# Side-chain swaps in an antibody against a DUF370 protein

The target is a DUF370 domain-containing protein from an uncultured Clostridium sp.

Target sequence: MLVSIGFENYINKDEVVAVVSAKSAPSKRMIEGAREQNLLVDATMGKMTNTILVMKSRHVVLSHNMKGTIVKRFNSCIK

Starting antibody Fv, numbered sequentially along its heavy (H:) and light (L:) chains: VH: QVQLQESGPGLVKPSQTLSLTCTVSAYSISKGYNWNWIRQHPGKGLEWIGYINGNGSTRYNPSLKSRVTISRDTSKNQFSLKLSSVTAADTAVYYCARQNDWALFDSWGQGTTLTVSS VL: DIQMTQSPSSLSASVGDRVTITCRASQNIDNSAAWYQQKPGKVPKPLIYSSSDSASGVPSRFSGSGSGTDFTLTISSLQPEDVATYFCHQVSDYGSTFGAGTKLELK

The predicted pose of the binder on its target:
């Protein structure tokens, strides 16, 4: 099931492990680690990153949408 | 840490094309982030020109878009600005800057002054 | 196109004063605002991102606040080295926009 993460980008919610804030020091290290391993997916369209989605594939997905917005969308689609 | 250095002519005649290059050290421009050109007119504020990102995609200030091209040479770790049909209004200090994942310009070059004069 | 209206355009204050600089966005930008300091003859230096988060190495006397359209930079106790021009910046839309700047001088 596809859920919007902003700017007409969508994510398969069944493949998401975690939805976390981009502001913490652990999150900053996670982003840089994924970038170095070519596992970073930037869906921000050049805007500020507010939320990180950690995927089962170990990709790290960056979104401009606020964490609460994305979580609310996921909860609306839970099966 | 990452360092940025602008290079180019200090003086350009009206109607010519301005060409500036930013050389980046200690971080590969193809790995990520947005690589920006920003200018500051004499006695005025800052104006964003545009960027090229780690994937080579570009974004430009709509007010300048018709005259701006930003490109890169990843083998030299450089990105460049071309601004066509310059006028006296394009006289400014030109900066290159790295924009991180929080959209902050966290590293700036020293700036290079461009004067458009007959 | 999002405009950032910054006020005041200039101000003078004494060492120890609390200084407040404001910026208004022409439309809602949530928390997508930053602040920069540019000392005379120097390049701009980041102070605040995401409206209220401090950039690396920024003294604790600098703080940012606001969301939506109204944003504030506060210097809790002005120091002589804070003489600079301050710019706000929005990144909510592609036309990345700076405010016109606030020149801060000592009395």
């Amino acid at each position: 099931m596809l859920v919007s993460i902003g700017f007409e980008n969508y994510i398969n919610k069944d493949e998401v492990v975690a939805v976390v804030s981009a502001k913490s020091a652990p999150s900053k290290r996670m982003i840089e680690g994924a970038r170095e391993q070519n596992l970073l997916v930037d869906a921000t369209m050049g805007k500020m990153t507010n939320t990180i989605l950690v995927m089962k594939s170990r990709h790290v997905v960056l979104s401009h949408n606020m964490k609460g917005t994305i979580v609310k969308r996921f909860n609306s689609c839970i099966k | 840490q990452v360092q940025l250095q602008e290079s180019g002519p200090g003086l350009v005649k009206p109607s010519q094309t301005l060409s500036l290059t930013c050389t980046v050290s200690a971080y590969s421009i193809s790995k990520g982030y947005n690589w920006n050109w920003i200018r500051q007119h004499p006695g005025k504020g800052l104006e964003w020109i545009g960027y090229i990102n780690g994937n080579g995609s570009t974004r430009y200030n709509p007010s300048l878009k018709s005259r701006v091209t930003i490109s890169r040479d990843t083998s030299k770790n450089q990105f460049s600005l071309k601004l066509s049909s310059v006028t006296a209004a394009d006289t400014a200090v030109y900066y290159c800057a790295r924009q991180n994942d929080w959209a902050l310009f966290d590293s700036w070059g020293q700036g290079t002054t461009l004067t458009v004069s007959s | 196109d999002i405009q950032m209206t910054q006020s005041p355009s200039s101000l003078s204050a004494s060492v120890g004063d609390r200084v407040t600089i404001t910026c208004r966005a022409s439309q809602n930008i949530d928390n997508s605002a930053a602040w920069y300091q540019q000392k005379p003859g120097k390049v701009p230096k980041p102070l605040i991102y995401s409206s209220s988060d401090s950039a690396s190495g920024v003294p604790s006397r600098f703080s940012g606040s606001g969301s939506g359209t109204d944003f504030t930079l506060t210097i809790s106790s002005l120091q002589p080295e804070d003489v600079a021009t301050y710019f706000c910046h929005q990144v909510s839309d592609y036309g990345s926009t700076f405010g016109a700047g606030t020149k801060l001088e000592l009395k």

All structures and binding outcomes here are computed predictions, and none has been measured.

## H:K31V

H:K31, in CDR-H1, forms a salt bridge with E36 on a target helix. Following the swap to valine, the complex is predicted to be less stable than the parent, the best design so far.

The mutant has no reliable placement on the target. Valine is short and uncharged, so it probably cannot replace lysine's long polar reach toward E36.

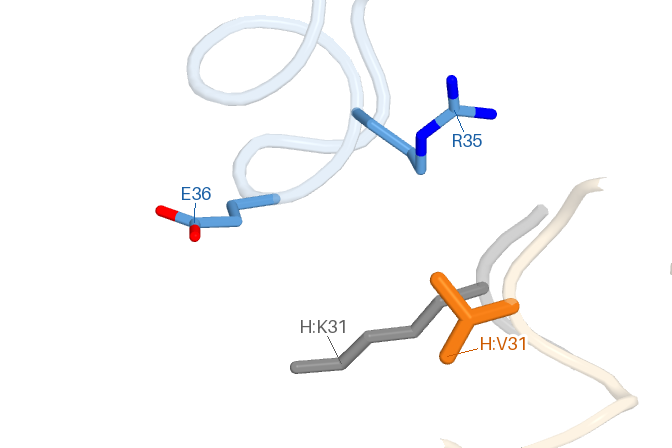
H:K31V beside the target's R35 and E36, with the old side chain gray, the new one orange and target residues blue. In every panel, a dashed line is a polar contact in that particular model; the text follows the consensus of the predictions, so the two can differ.

## H:R59K + H:D101G + L:Y94E

H:R59 in CDR-H2 and L:Y94 in CDR-L3 both rest against the target's M45. H:D101, in CDR-H3, makes a salt bridge with R35 and hydrogen bonds with T49, but also lies near the like charges of E32 and D42. Here is the call for this mutant: predicted binding is down.

No trustworthy pose emerges. Glutamate is a poor partner for methionine and glycine may loosen CDR-H3, but the swaps cannot be judged separately.

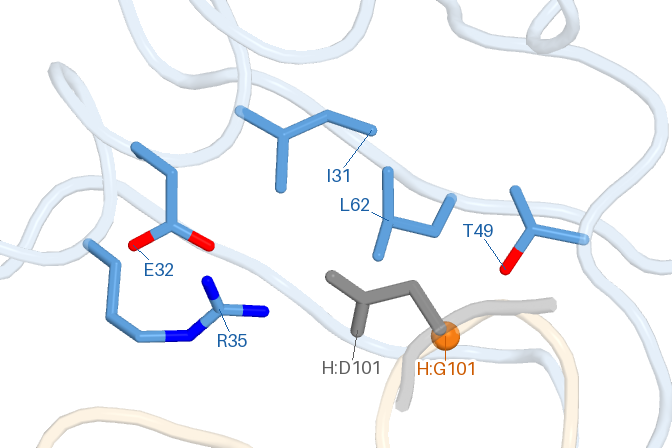
H:D101G with the target's I31, E32, R35, T49 and L62.

## H:Y27K + H:D101R + L:V91L

H:Y27 in CDR-H1 grazes the target's E32 and R35, while L:V91 in CDR-L3 brushes K47 and M48. H:D101 pairs with R35. Carrying these swaps, the antibody is probably a weaker binder than the parent.

Its position on the target is uncertain. Both new positive charges could be repelled by R35, although the bulkier leucine might also be responsible.

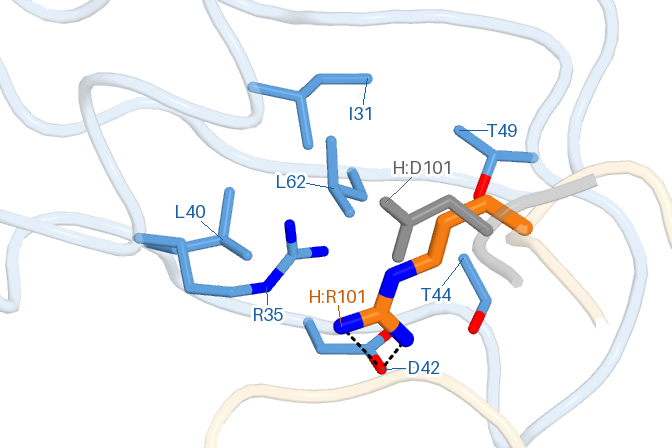
H:D101R among the target's I31, R35, L40, D42, T44, T49 and L62.

## H:G32A + L:Y49T + L:S50D

H:G32 in CDR-H1 just reaches the target's R35. The framework residue L:Y49 hydrogen bonds to K28, and L:S50 in CDR-L2 lies against M48. In this mutant, the antibody's predicted hold on the target is weaker.

There is no dependable pose to inspect. Threonine may be too short to reach K28, and aspartate puts a charge beside a greasy methionine, but neither explanation is tested alone.

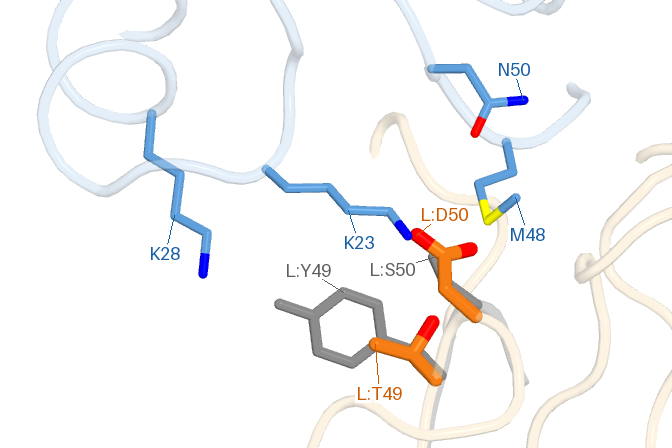
L:S50D and L:Y49T, overlaid on the parent's pose, with the target's K23, K28, M48 and N50.

## H:D101V

This swap alone removes the aspartate that pairs with the target's R35, sits near E32 and D42, and bonds with T49. Following H:D101V, the modelled complex is about as stable as the parent's.

Valine packs against I31 and L62 and keeps the backbone hydrogen bonding with T49. Elsewhere, L:Y94 leaves M45 and H:R59 approaches the like charge of K47. New packing and relief from the nearby acids plausibly offset the lost salt bridge. The parent stays.

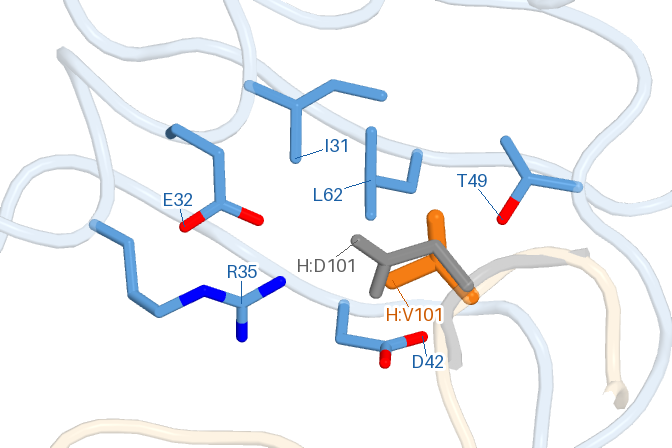
H:D101V with the target's I31, E32, R35, D42, T49 and L62.

## H:G32S

With no side chain, H:G32 makes only glancing contact with the target's R35. The call for H:G32S is that predicted binding is flat.

Serine packs against R35 and hydrogen bonds to it, while L:Y94 loses contact with M45. A small polar side chain seems to fit, but an extra hydrogen bond need not bring a net gain. The swap is dropped.

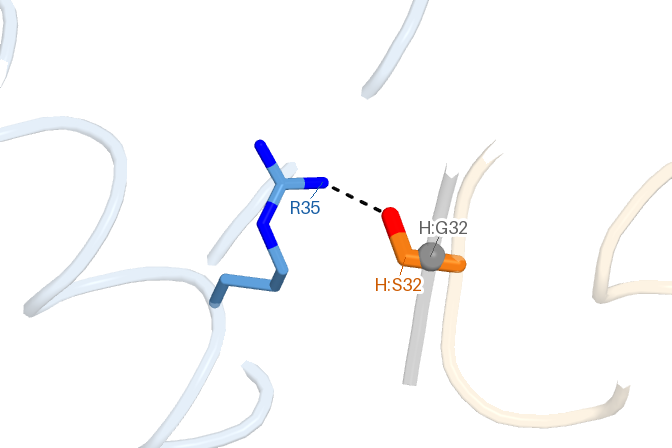
H:G32S next to the target's R35.

## L:S32H

L:S32, in CDR-L1, lightly contacts the target's M48 and H64. Carrying histidine here, the antibody is expected to bind more weakly than the parent.

The mutant cannot be placed with confidence. The ring may need more room than these target loops allow, since light contact does not necessarily mean spare space.

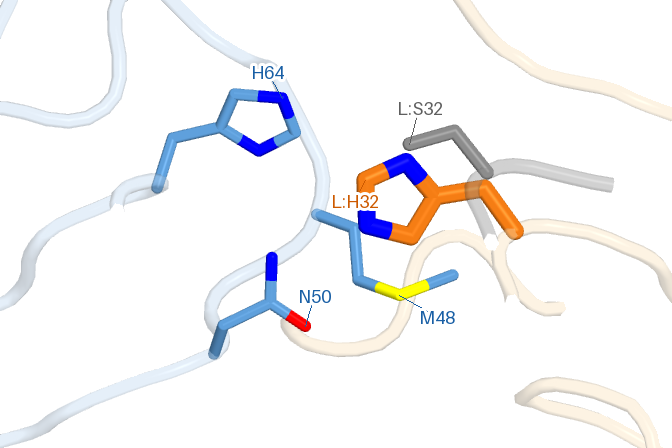
L:S32H near the target's M48, N50 and H64.

## H:Y33F + L:Y49H

H:Y33, in CDR-H1, hydrogen bonds to the target's E32 and lies against R35. L:Y49 hydrogen bonds to K28. In the double mutant, the computed hold on the target is essentially unchanged.

Phenylalanine keeps the R35 packing but cannot bond to E32, and histidine makes no consistent target contact. Both hydrogen bonds therefore look dispensable here. The parent is kept.

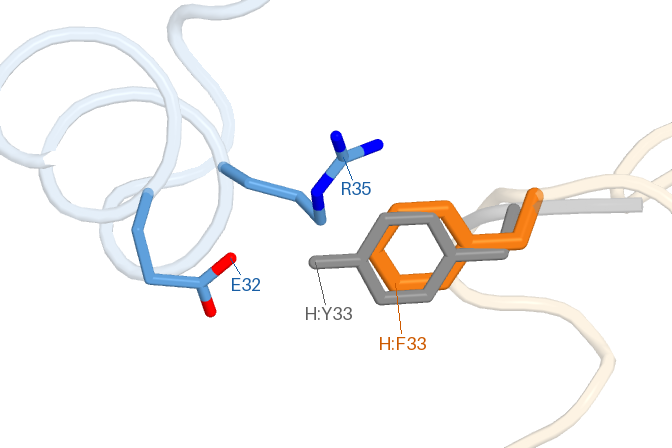
H:Y33F with the target's E32 and R35.

## H:W102G + H:A103N + L:S92E

In CDR-H3, H:W102 nestles against the target's A22, K28, I31 and M48 and hydrogen bonds to the A22 backbone, while H:A103 touches M48. L:S92 in CDR-L3 bonds to K47 through its backbone. Following these swaps, the complex is predicted to be less stable.

No convincing pose remains. Losing tryptophan's broad surface is the obvious suspect, though the other swaps may contribute.

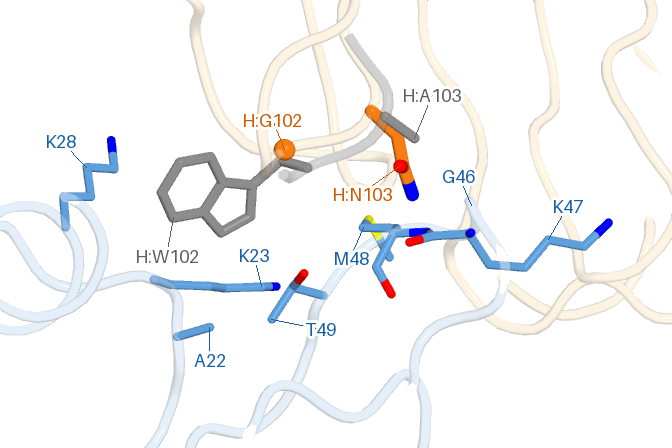
H:W102G and H:A103N, overlaid on the parent's pose, with the target's A22, K23, K28, G46, K47, M48 and T49.

## H:Y51F + L:Y49H + L:S92R

H:Y51, in CDR-H2, sits against the target's G46. L:Y49 bonds to K28, and the L:S92 backbone bonds to K47. Here is the call: predicted binding is up, and this mutant becomes the parent.

H:F51 only skims G46, while L:H49 and L:R92 preserve their predecessors' hydrogen bonds. L:Y94 gains a bond to the M45 backbone, and L:D93 loses its backbone bond to K47. The antibody may sit better against this target loop, but the contacts give no clear explanation and no single swap earns the credit.

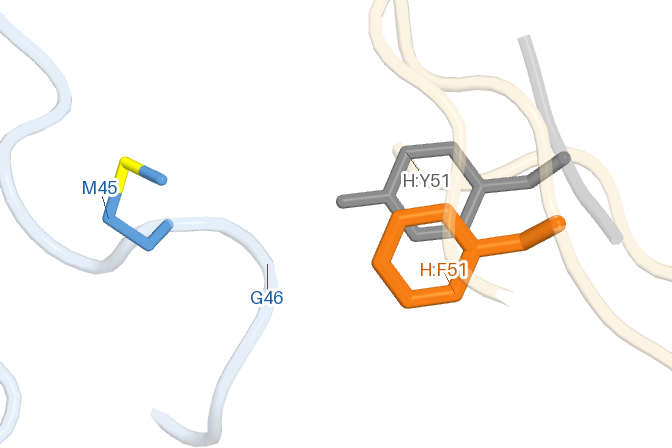
H:Y51F beside the target's M45 and G46.

## H:D101N + L:R92K

H:D101 still pairs with the target's R35 and bonds with T49, and the L:R92 backbone bonds to K47. Carrying both swaps, the antibody probably binds no differently from the parent.

Asparagine replaces the salt bridge with a hydrogen bond to R35, and the backbone bonds at both positions survive. As with valine, the charge at H:101 appears optional, perhaps because attraction to R35 comes with repulsion from E32 and D42. Neither swap is kept.

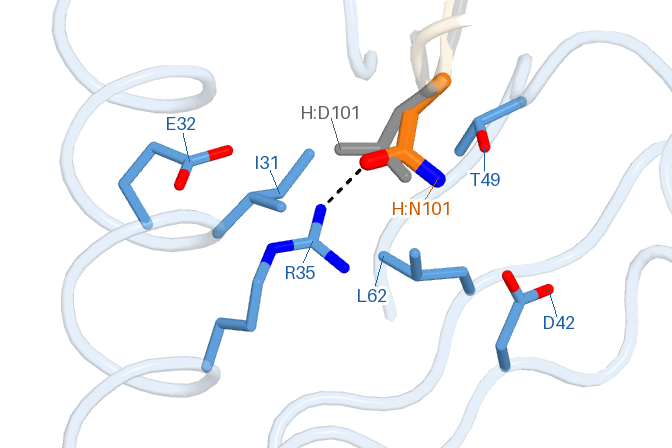
H:D101N with the target's I31, E32, R35, D42, T49 and L62.

## L:I29D

L:I29, in CDR-L1, has no consistent contact with the target. In the L:I29D mutant, the predicted hold is far stronger, making this the new parent.

Aspartate makes no lasting contact either, and the changes appear on the heavy chain. H:F51 packs against M45, H:R59 bonds to the M45 backbone, and H:K31 trades its E36 salt bridge for a bond to that residue's backbone. H:N34 loses a bond to the G46 backbone, and H:D101 moves away from D42.

Replacing a hydrophobic residue with a charged one may reshape CDR-L1 and reseat the antibody. That is an inference, as direct contacts do not explain the gain.

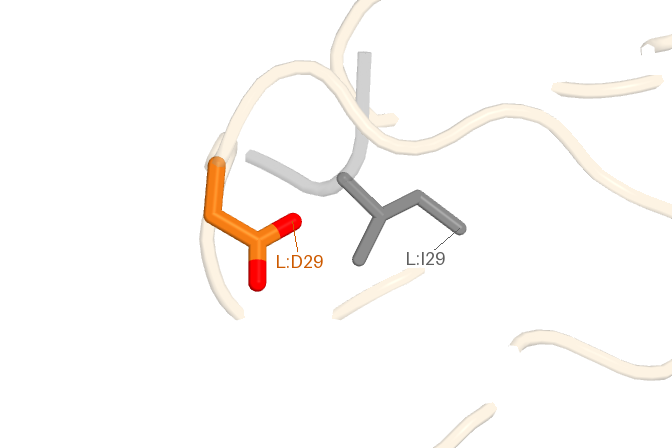
L:I29D, with the old binder overlaid on the new pose and no target residue near enough to draw.

## L:V91D

In this parent, L:V91 packs against the target's G46 and K47. Following L:V91D, the modelled complex is far less stable.

Aspartate only brushes G46, K47 and M48, forming no salt bridge with the lysine. H:F51 and H:R59 lose their packing against M45, while H:K31 and H:N34 return to their earlier bonds. A charge that is awkward to bury probably unsettles the fit along this whole loop.

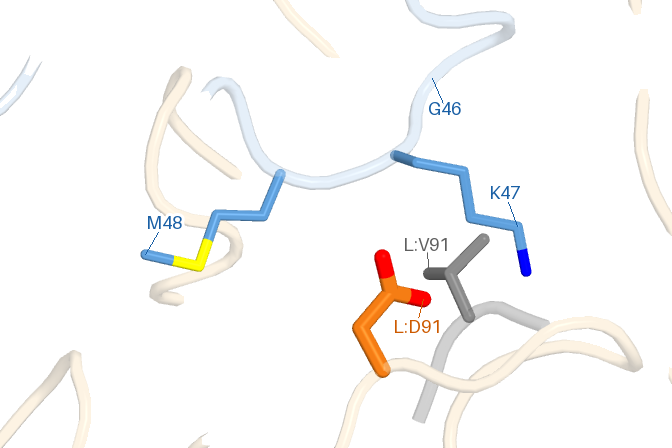
L:V91D with the target's G46, K47 and M48.

## H:Y27N + H:G32S + H:D101V

H:Y27 and H:G32 both graze the target's R35, while H:D101 pairs with it and bonds with T49. The call for this combination is that predicted binding is down.

H:N27 has no regular contact. H:S32 packs against L40 and bonds to its backbone, and H:V101 again meets I31 and L62 while holding T49. H:K31 loses its bond to E36.

The serine and valine were each neutral in an earlier parent. The cost could come from removing the tyrosine, from combining swaps around R35, or from the different parent.

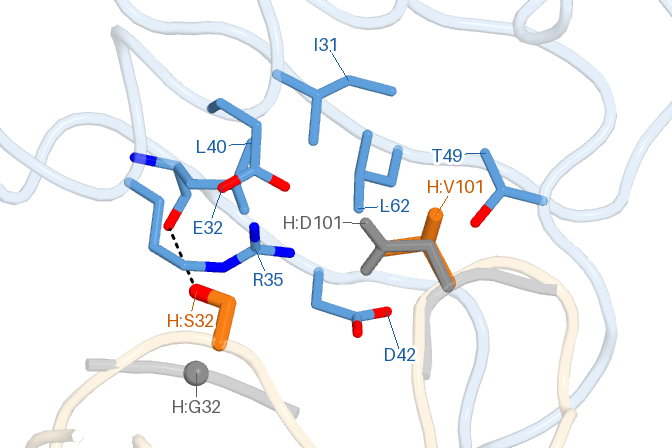
H:D101V and H:G32S with the target's I31, E32, R35, L40, D42, T49 and L62.

## H:Q99L + L:R92S

H:Q99, in CDR-H3, hydrogen bonds to the backbone of the target's G46. L:R92, which now only grazes K47, returns to the original serine. Carrying this pair, the antibody is probably a stronger binder, and it takes over as parent.

Leucine packs against G46, serine remains in light contact with K47, and L:D29 gains a salt bridge to K47. Glycine leaves the target's backbone exposed for a nonpolar side chain to cover, and removing arginine may make K47 easier to approach. Either swap could account for the gain.

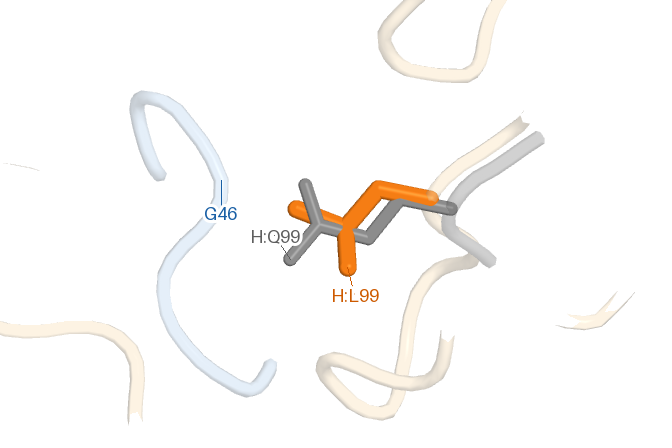
H:Q99L against the target's G46.

## L:N31S + L:S51D

Neither L:N31 in CDR-L1 nor L:S51 in CDR-L2 makes sustained contact with the target. In this mutant, the predicted hold is about the same.

L:S31 just reaches K47, and L:D51 stays out of contact. Both seem too peripheral to matter much, and the parent stands.

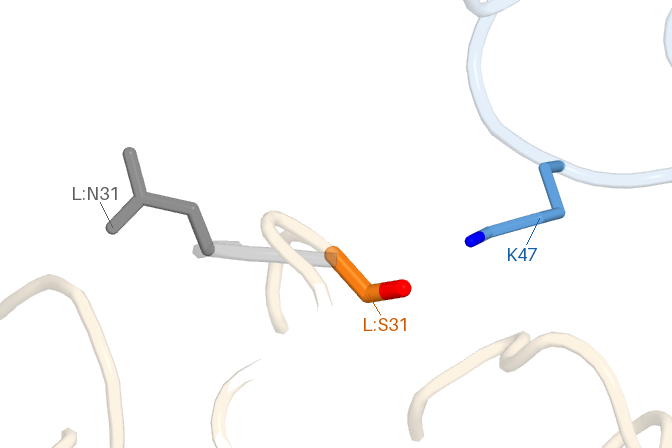
L:N31S near the target's K47.

## H:A103W

The methyl group of H:A103 rests against the target's M48. Following the swap to tryptophan, the complex is predicted to be far less stable.

Tryptophan still touches M48, but the antibody shifts. H:D101 gains packing on I31 while losing its backbone-to-backbone bond with T49, H:L99 leaves G46, and H:R59 moves from M45 to the like-charged K47. The large ring probably acts as a wedge in a space suited to alanine.

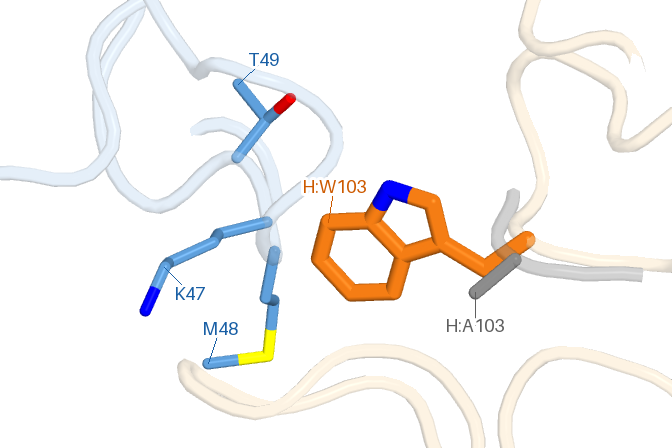
H:A103W, with the old binder overlaid on the new pose, beside the target's K47, M48 and T49.

## L:S51D

L:S51, which has no regular target contact, is now swapped alone. Here is the call: predicted binding is flat.

Aspartate also stays clear of the target. K47 exchanges its salt bridge with L:D29 for a hydrogen bond with L:N31, suggesting that this lysine can change partners at little cost. The swap is not kept.

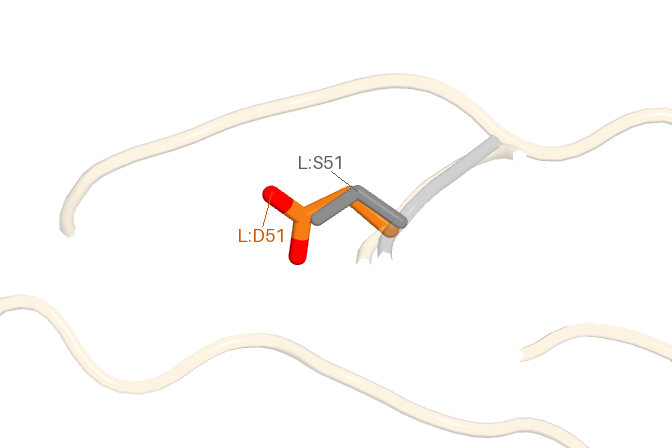
L:S51D, with no target residue close enough to draw.

## The final design

The best design carries H:Y51F + H:Q99L + L:I29D + L:Y49H. It is predicted to bind far better than the starting antibody, and its interface is modelled with confidence.

Final sequence: VH: QVQLQESGPGLVKPSQTLSLTCTVSAYSISKGYNWNWIRQHPGKGLEWIGFINGNGSTRYNPSLKSRVTISRDTSKNQFSLKLSSVTAADTAVYYCARLNDWALFDSWGQGTTLTVSS VL: DIQMTQSPSSLSASVGDRVTITCRASQNDDNSAAWYQQKPGKVPKPLIHSSSDSASGVPSRFSGSGSGTDFTLTISSLQPEDVATYFCHQVSDYGSTFGAGTKLELK

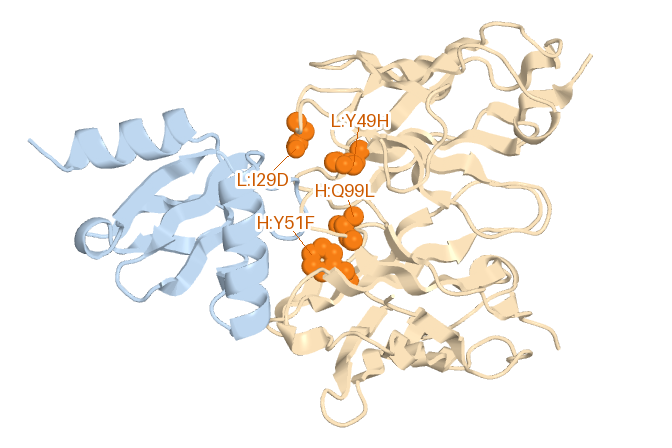
The whole final complex, with the target pale blue, the binder pale orange and side chains that differ from the start as orange spheres.

## What this target wants

The predictions favor a close, largely nonpolar fit against the target loop from M45 to T49. H:F51 and H:R59 cover M45, while H:F51, H:L99 and L:V91 meet G46. Keep a compact hydrophobic residue at L:91 and a small one at H:103, against M48.

Beside that loop, the modelled interface relies on the broad ring of H:W102, which spans A22, K23, K28, I31 and T49, though it was never swapped alone. At H:101, backbone bonding with T49 appears to matter more than charge, and aspartate, asparagine or valine can provide it. Along the target helix, the models favor a long polar side chain at H:31 to reach E36 and retain an aromatic ring at H:33 against R35.

Light-chain acids meet the target's lysines in the final model, with L:D53 at K23 and L:D29 and L:D93 at K47. Aspartate at L:29 is strongly favored, although its predicted benefit appears even without that salt bridge.

The predictions argue against adding acid indiscriminately, especially at L:91. They also disfavor valine at H:31 and bulky rings at H:103 or L:32, where small side chains seem to let the rest of the interface close.